The target is a secretion system C-terminal sorting domain-containing protein from Flavipsychrobacter stenotrophus, possibly just one domain of it.

Target sequence: MNDVTIIPNPAHNIISVQVTNSNTNGTVELINTIGQLVGKQAISSGTTSMDISALPTGLYIAVVHVNGAMVVKKVQKL

The binder is a 116-residue nanobody, starting as: EVQLVESGGGLVQAGGSLGLSCSASGLISSLIFTGWYRQAPGKQREFVARINRIGDTNYADTVKGRFTISRDNAKNTVYLQMNSLKPEDTAVYYCSSLDNLFRLYWGQGTLVTVSS

In silico complex, binder last:
Amino acid sequence: MNDVTIIPNPAHNIISVQVTNSNTNGTVELINTIGQLVGKQAISSGTTSMDISALPTGLYIAVVHVNGAMVVKKVQKL
Amino acid sequence: EVQLVESGGGLVQAGGSLGLSCSASGLISSLIFTGWYRQAPGKQREFVARINRIGDTNYADTVKGRFTISRDNAKNTVYLQMNSLKPEDTAVYYCSSLDNLFRLYWGQGTLVTVSS
Repeated sequence: MNDVTIIPNPAHNIISVQVTNSNTNGTVELINTIGQLVGKQAISSGTTSMDISALPTGLYIAVVHVNGAMVVKKVQKL
Repeated sequence: EVQLVESGGGLVQAGGSLGLSCSASGLISSLIFTGWYRQAPGKQREFVARINRIGDTNYADTVKGRFTISRDNAKNTVYLQMNSLKPEDTAVYYCSSLDNLFRLYWGQGTLVTVSS
């Protein structure tokens, strides 16, 4: 299985989404607590960065699609 | 806990239409979104469409303009209307939901076969 790491968490402005297997393409979608999509980024070579500086402070959900799997991570925005 | 049951799969000719249903039961008030994923033979599972609690929808680029996701709150059912079907839409279609504790639920899948 692919492990997904999101750093920093908590985060102020930028998060890095990293997949252990670096040969992967995929997507990350950032969703607020009512289910609205607030960010989307392609993953190339197992990593991507998302600028979250414009998002309100609060809890978000990162839905990561990679290698046929869906991985869900909490993201705390400061 | 939430249970999801898909229905509506079958064989359809290219260019045709098919409607899928996903019935939810259990603690459905906790769900943040419900959506559809599909897995074609020899391919990885991929996102198809999602609808959230307030009715916002999101679609994969490969299905935009052909597929429509909708919800009937009275029946606790999410629908996927699939139009202009192509052989490459052949897959097992899975319903999935995420709850407010960020737990994922999956249905058992329903097979859609599109013949050329």

Numbering runs sequentially along each chain, not by an antibody scheme. At the site, the target's strands present hydrophobic Ile31, Ile61, Val63, Met70 and Val72 alongside Glu29, His65 and Lys74, while its loops contribute Thr33 through Leu37, Asn67 and Gly68. All structures and outcomes here are computed, not measured.

Each mutant is made from, and compared with, the best design so far, called the parent. Mutations are always in the binder.

## Mutant 1: positions 50 and 104

Arginine 50 to leucine in CDR2 comes with leucine 104 to isoleucine in CDR3. Arg50 forms a salt bridge with target Glu29, and Leu104 rests against target Met70. Checked in silico, the pair looks like a downgrade. The complex cannot be modelled reliably. Losing the salt bridge is a plausible cause, but this mutant cannot separate the two mutations.

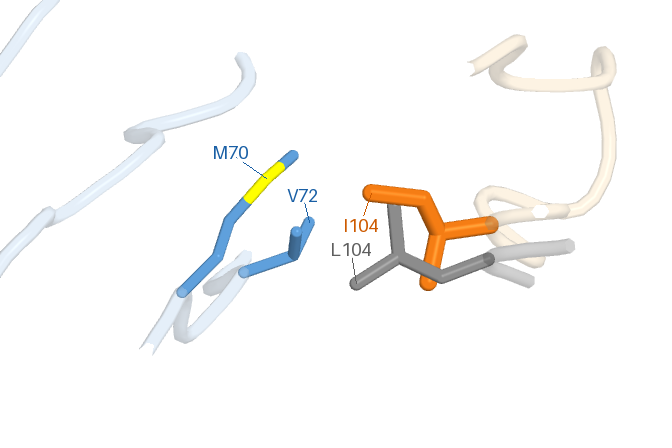
Leucine 104 to isoleucine near Met70 and Val72, with the old side chain gray, the new one orange and target residues blue. Dashes in these pictures mark polar contacts in a single prediction; some don't hold up in repeat predictions, and the text doesn't count them.

## Mutant 2: position 56

Aspartate 56 to threonine changes a CDR2 residue that grazes target Gln36. Compared with the parent, it is predicted to reduce affinity. No dependable binding geometry emerges, so contacts cannot explain why.

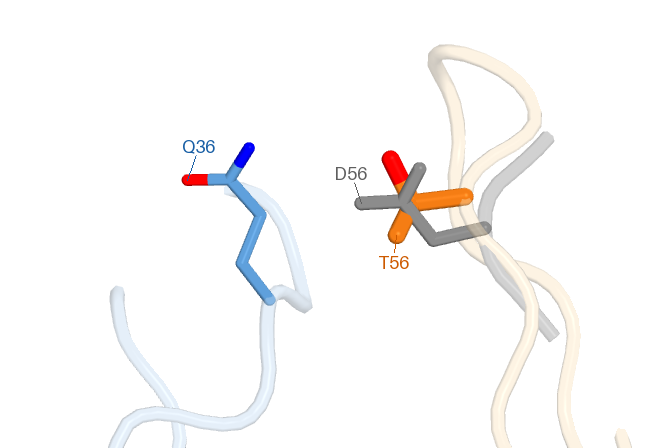
Aspartate 56 to threonine near target Gln36.

## Mutant 3: position 104

Introduce leucine 104 to isoleucine alone, at the contact with target Met70, and what you get is a predicted improvement in binding. Ile104 reaches both Met70 and Val72. In the binder's framework, Arg45 gains a hydrogen bond to the target's Gly68 backbone, and Phe47 meets target His65. Isoleucine's earlier branching probably fits this hydrophobic patch better. This becomes the parent, and it points to the loss of Arg50 as the first mutant's problem.

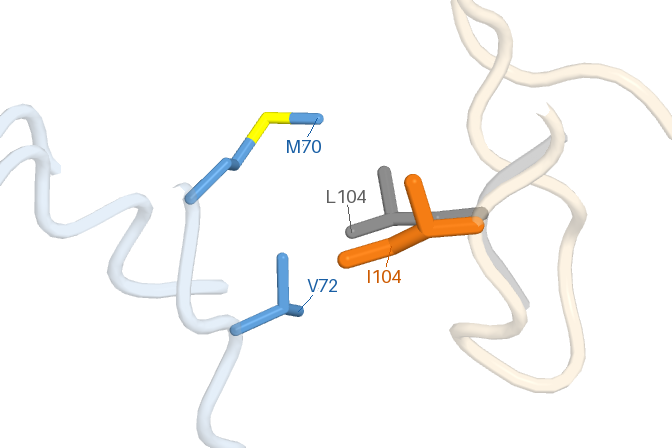
Leucine 104 to isoleucine near target Met70 and Val72.

## Mutant 4: position 58

Asparagine 58 to histidine alters a CDR2 residue that brushes target Leu37. If we introduce it, we see looser predicted binding. Histidine settles against Leu37, but binder Gln44 loses target Gly68. The local gain may come at the expense of the wider fit.

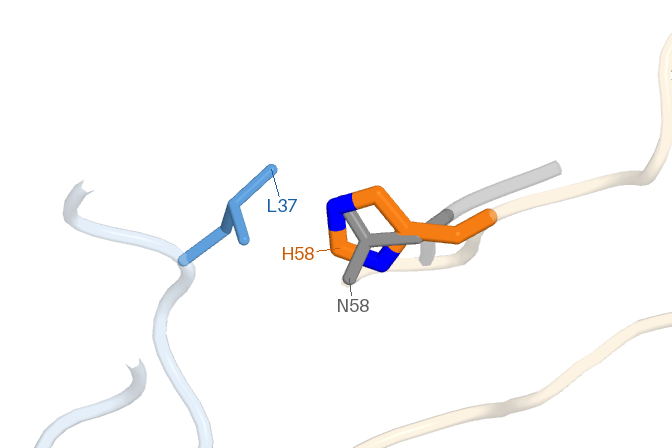
Asparagine 58 to histidine near target Leu37.

## Mutant 5: positions 32 and 56

Isoleucine 32 to valine in CDR1 joins aspartate 56 to threonine. Ile32 skims target Ile31, Thr33 through Gly35 and Ile61, while Asp56 grazes Gln36. In silico, this looks like a large downgrade. Val32 contacts Ile61, but Thr56 has no stable partner and binder Arg45 loses its hydrogen bond. Threonine was unfavorable alone, so valine's share is unclear.

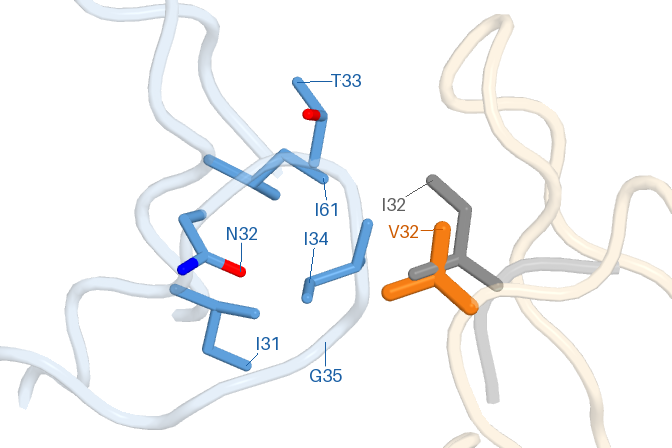
Isoleucine 32 to valine near target Ile31 through Gly35 and Ile61.

## Mutant 6: positions 56 and 57

Aspartate 56 to glutamate comes with threonine 57 to alanine. Asp56 only just reaches target Gln36, and Thr57 makes no lasting target contact. The pair is predicted to enhance affinity over the parent. Glu56 hydrogen-bonds to Gln36, and binder Arg53 now lies against target Ile34, their backbones hydrogen-bonded. Glutamate's extra methylene probably supplies the reach, though Ala57, still without a partner, could help indirectly. Both mutations carry forward.

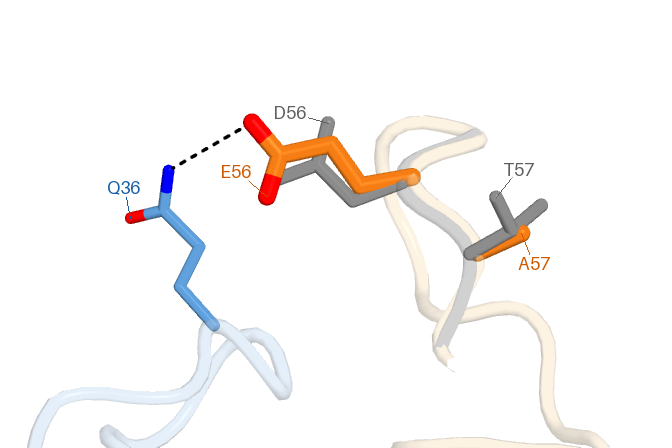
Aspartate 56 to glutamate and threonine 57 to alanine near target Gln36.

## Mutant 7: position 56

Glutamate 56 to serine replaces the hydrogen-bond partner of target Gln36. Introduce it and you get a steep decline in predicted binding. Serine holds no target contact, and binder Arg53 and Ile54 both lose target Ile34. Since Ala57 remains, this supports a role for glutamate's length in securing the target loop.

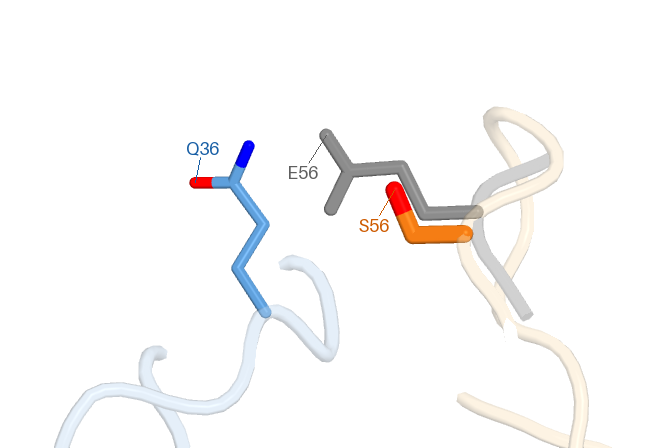
Glutamate 56 to serine near target Gln36.

## Mutant 8: positions 96 and 102

Serine 96 to isoleucine and phenylalanine 102 to glutamine both alter CDR3. Ser96 brushes target Met70, and Phe102 lies against target Ile61 and Lys74. If we introduce both, we see looser modelled binding. Ile96 engages Met70 while binder Trp106 loses it. Gln102 keeps the old partners, but the Glu56 hydrogen bond disappears. Crowding around Met70 or a polar amide beside Ile61 could be responsible.

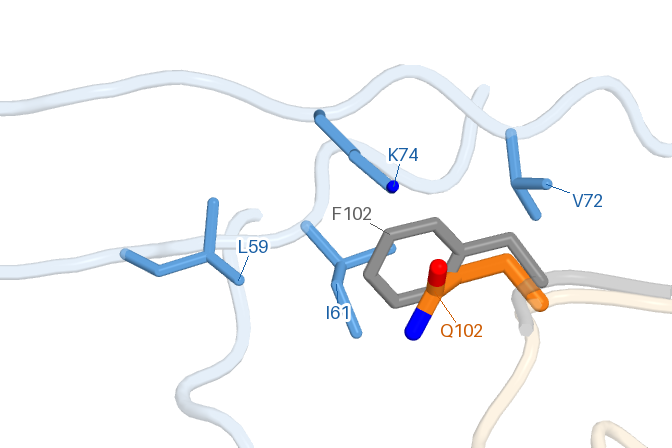
Phenylalanine 102 to glutamine near target Leu59, Ile61, Val72 and Lys74.

## Mutant 9: position 32

Isoleucine 32 to tyrosine enlarges a residue that lightly touches target Ile31 through Gly35 and Ile61. Checked computationally, it looks like a major downgrade. Tyrosine presses on Thr33 and Ile61, while binder Phe47 loses target His65. The ring may nudge the binder out of its preferred seating.

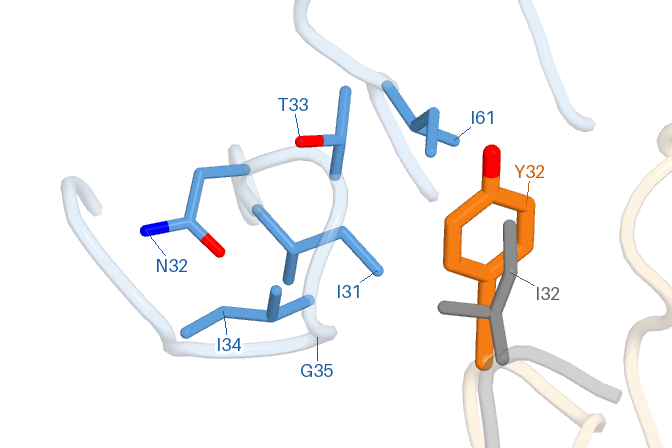
Isoleucine 32 to tyrosine near target Ile31 through Gly35 and Ile61.

## Mutant 10: position 102

Phenylalanine 102 to valine removes the ring lying against target Ile61 and Lys74. Relative to the parent, it is predicted to reduce affinity. Valine keeps both partners and adds Val72, yet binder Glu56 loses its hydrogen bond. Perhaps so short a side chain makes these contacts only by shifting the binder.

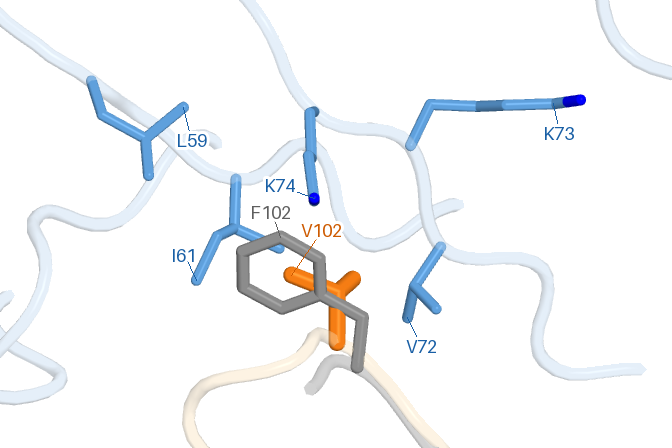
Phenylalanine 102 to valine near target Ile61, Val72 and Lys74.

## Mutant 11: position 50

Arginine 50 to phenylalanine replaces the salt-bridge partner of target Glu29. Make this change and you get a large predicted decline in binding. As with leucine here, the binder cannot be placed with confidence, suggesting that hydrophobic bulk cannot substitute for the charge pair.

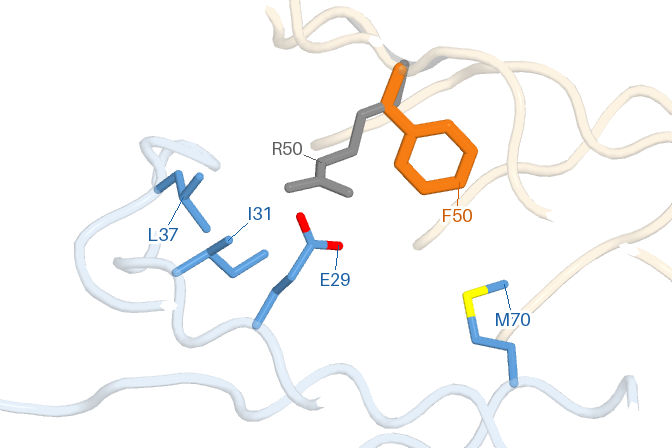
Arginine 50 to phenylalanine, laid onto the parent's pose, near target Glu29, Ile31, Leu37 and Met70.

## Mutant 12: position 98

Leucine 98 to phenylalanine changes a CDR3 contact with target Val72. If we introduce it, we see much looser predicted binding. The ring adds target Ile61, but binder Arg45 and Arg53 lose their hydrogen bonds to the target backbone. Extra bulk in the middle may pry the interface's edges apart.

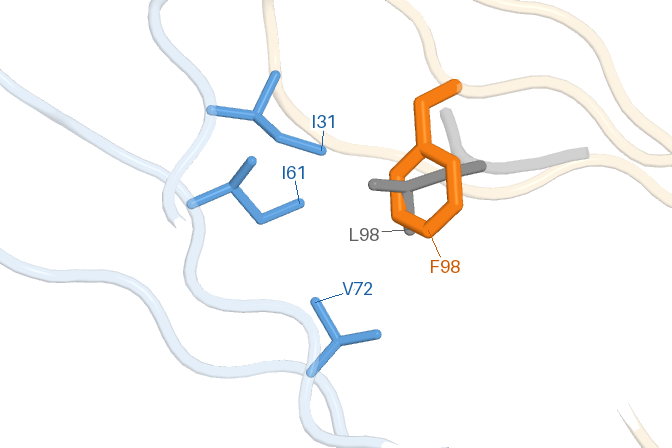
Leucine 98 to phenylalanine near target Ile31, Ile61 and Val72.

## Mutant 13: position 96

Serine 96 to aspartate alters a glancing contact with target Met70. In silico, it looks like a severe downgrade. Aspartate still only grazes Met70, while binder Arg45 loses its hydrogen bond and Phe47 leaves target His65. A charge beside this hydrophobic patch is probably costly to strip of water.

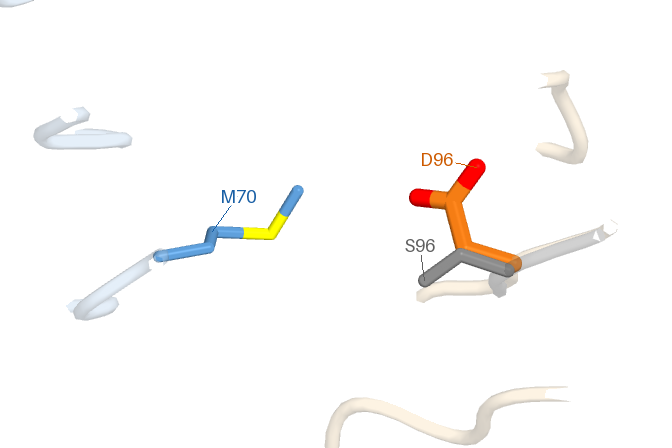
Serine 96 to aspartate near target Met70.

## Mutant 14: position 104

Isoleucine 104 to phenylalanine, at the contact with target Met70 and Val72, is predicted to reduce affinity sharply against the parent. The ring keeps both partners, but the binder shifts: its Tyr37 loses target His65, and its Gln44 loses target Asn67. Phenylalanine seems too large for the original arrangement.

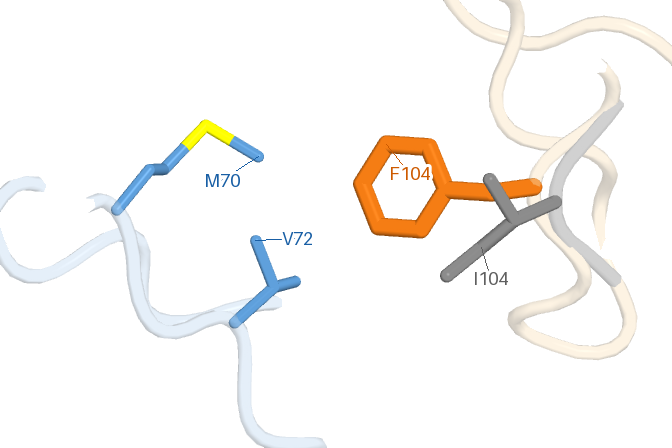
Isoleucine 104 to phenylalanine near target Met70 and Val72, with the parent laid onto the new pose.

## Mutant 15: position 102

Phenylalanine 102 to leucine again replaces the ring against target Ile61 and Lys74. Introduce it and you get an improvement in computed binding. Leucine keeps both and adds Val72, with no losses elsewhere. It likely fits more snugly than the ring while retaining reach that valine lacks. The mutation is kept.

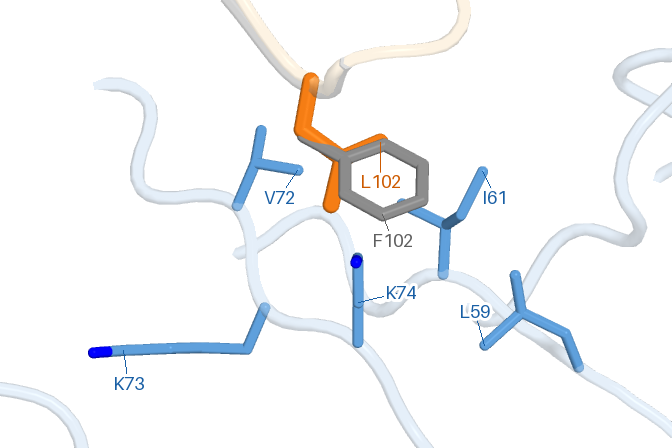
Phenylalanine 102 to leucine near target Ile61, Val72 and Lys74.

## Mutant 16: positions 52 and 104

Asparagine 52 to proline accompanies isoleucine 104 to threonine. Asn52 hydrogen-bonds to the target's Gly35 backbone, and Ile104 covers target Met70 and Val72. If we introduce both, we see far looser predicted binding. Proline still touches Gly35 but cannot donate that bond, threonine loses Val72, and binder Arg53 leaves target Ile34. Either mutation, or both, could account for the drop.

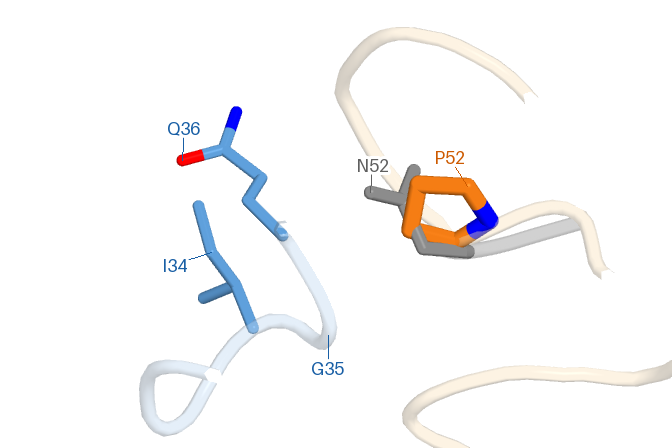
Asparagine 52 to proline near target Ile34, Gly35 and Gln36.

## What the predictions favor

The best design is mutant 15, predicted to bind far better than the start. It carries aspartate 56 to glutamate, threonine 57 to alanine, phenylalanine 102 to leucine and leucine 104 to isoleucine.

Final sequence: EVQLVESGGGLVQAGGSLGLSCSASGLISSLIFTGWYRQAPGKQREFVARINRIGEANYADTVKGRFTISRDNAKNTVYLQMNSLKPEDTAVYYCSSLDNLLRIYWGQGTLVTVSS

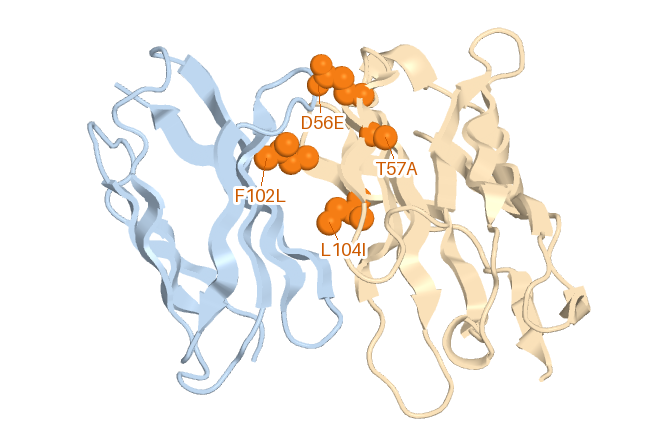
The final complex, with the target pale blue, the binder pale orange and the mutated side chains as orange spheres.

Over the target's Ile61, Met70 and Val72, the predictions favor medium-sized aliphatic side chains in CDR3: Leu98, Leu102 and Ile104. In CDR2 they favor polar partners with enough reach: Arg50 for target Glu29, Glu56 for target Gln36 and, less certainly, Asn52 for the target's Gly35 backbone. The binder's framework also carries the modelled interface, with Tyr37 and Phe47 on target His65, Arg45 on Gly68 and Trp106 on Met70.

The predictions disfavor phenylalanine at binder positions 98 and 104, tyrosine at 32, histidine at 58, valine at 102, hydrophobic replacements at 50, short side chains at 56 and negative charge at 96. An added local contact often comes with losses elsewhere, so the favored side chains are those that fit while leaving the surrounding contacts and hydrogen bonds intact.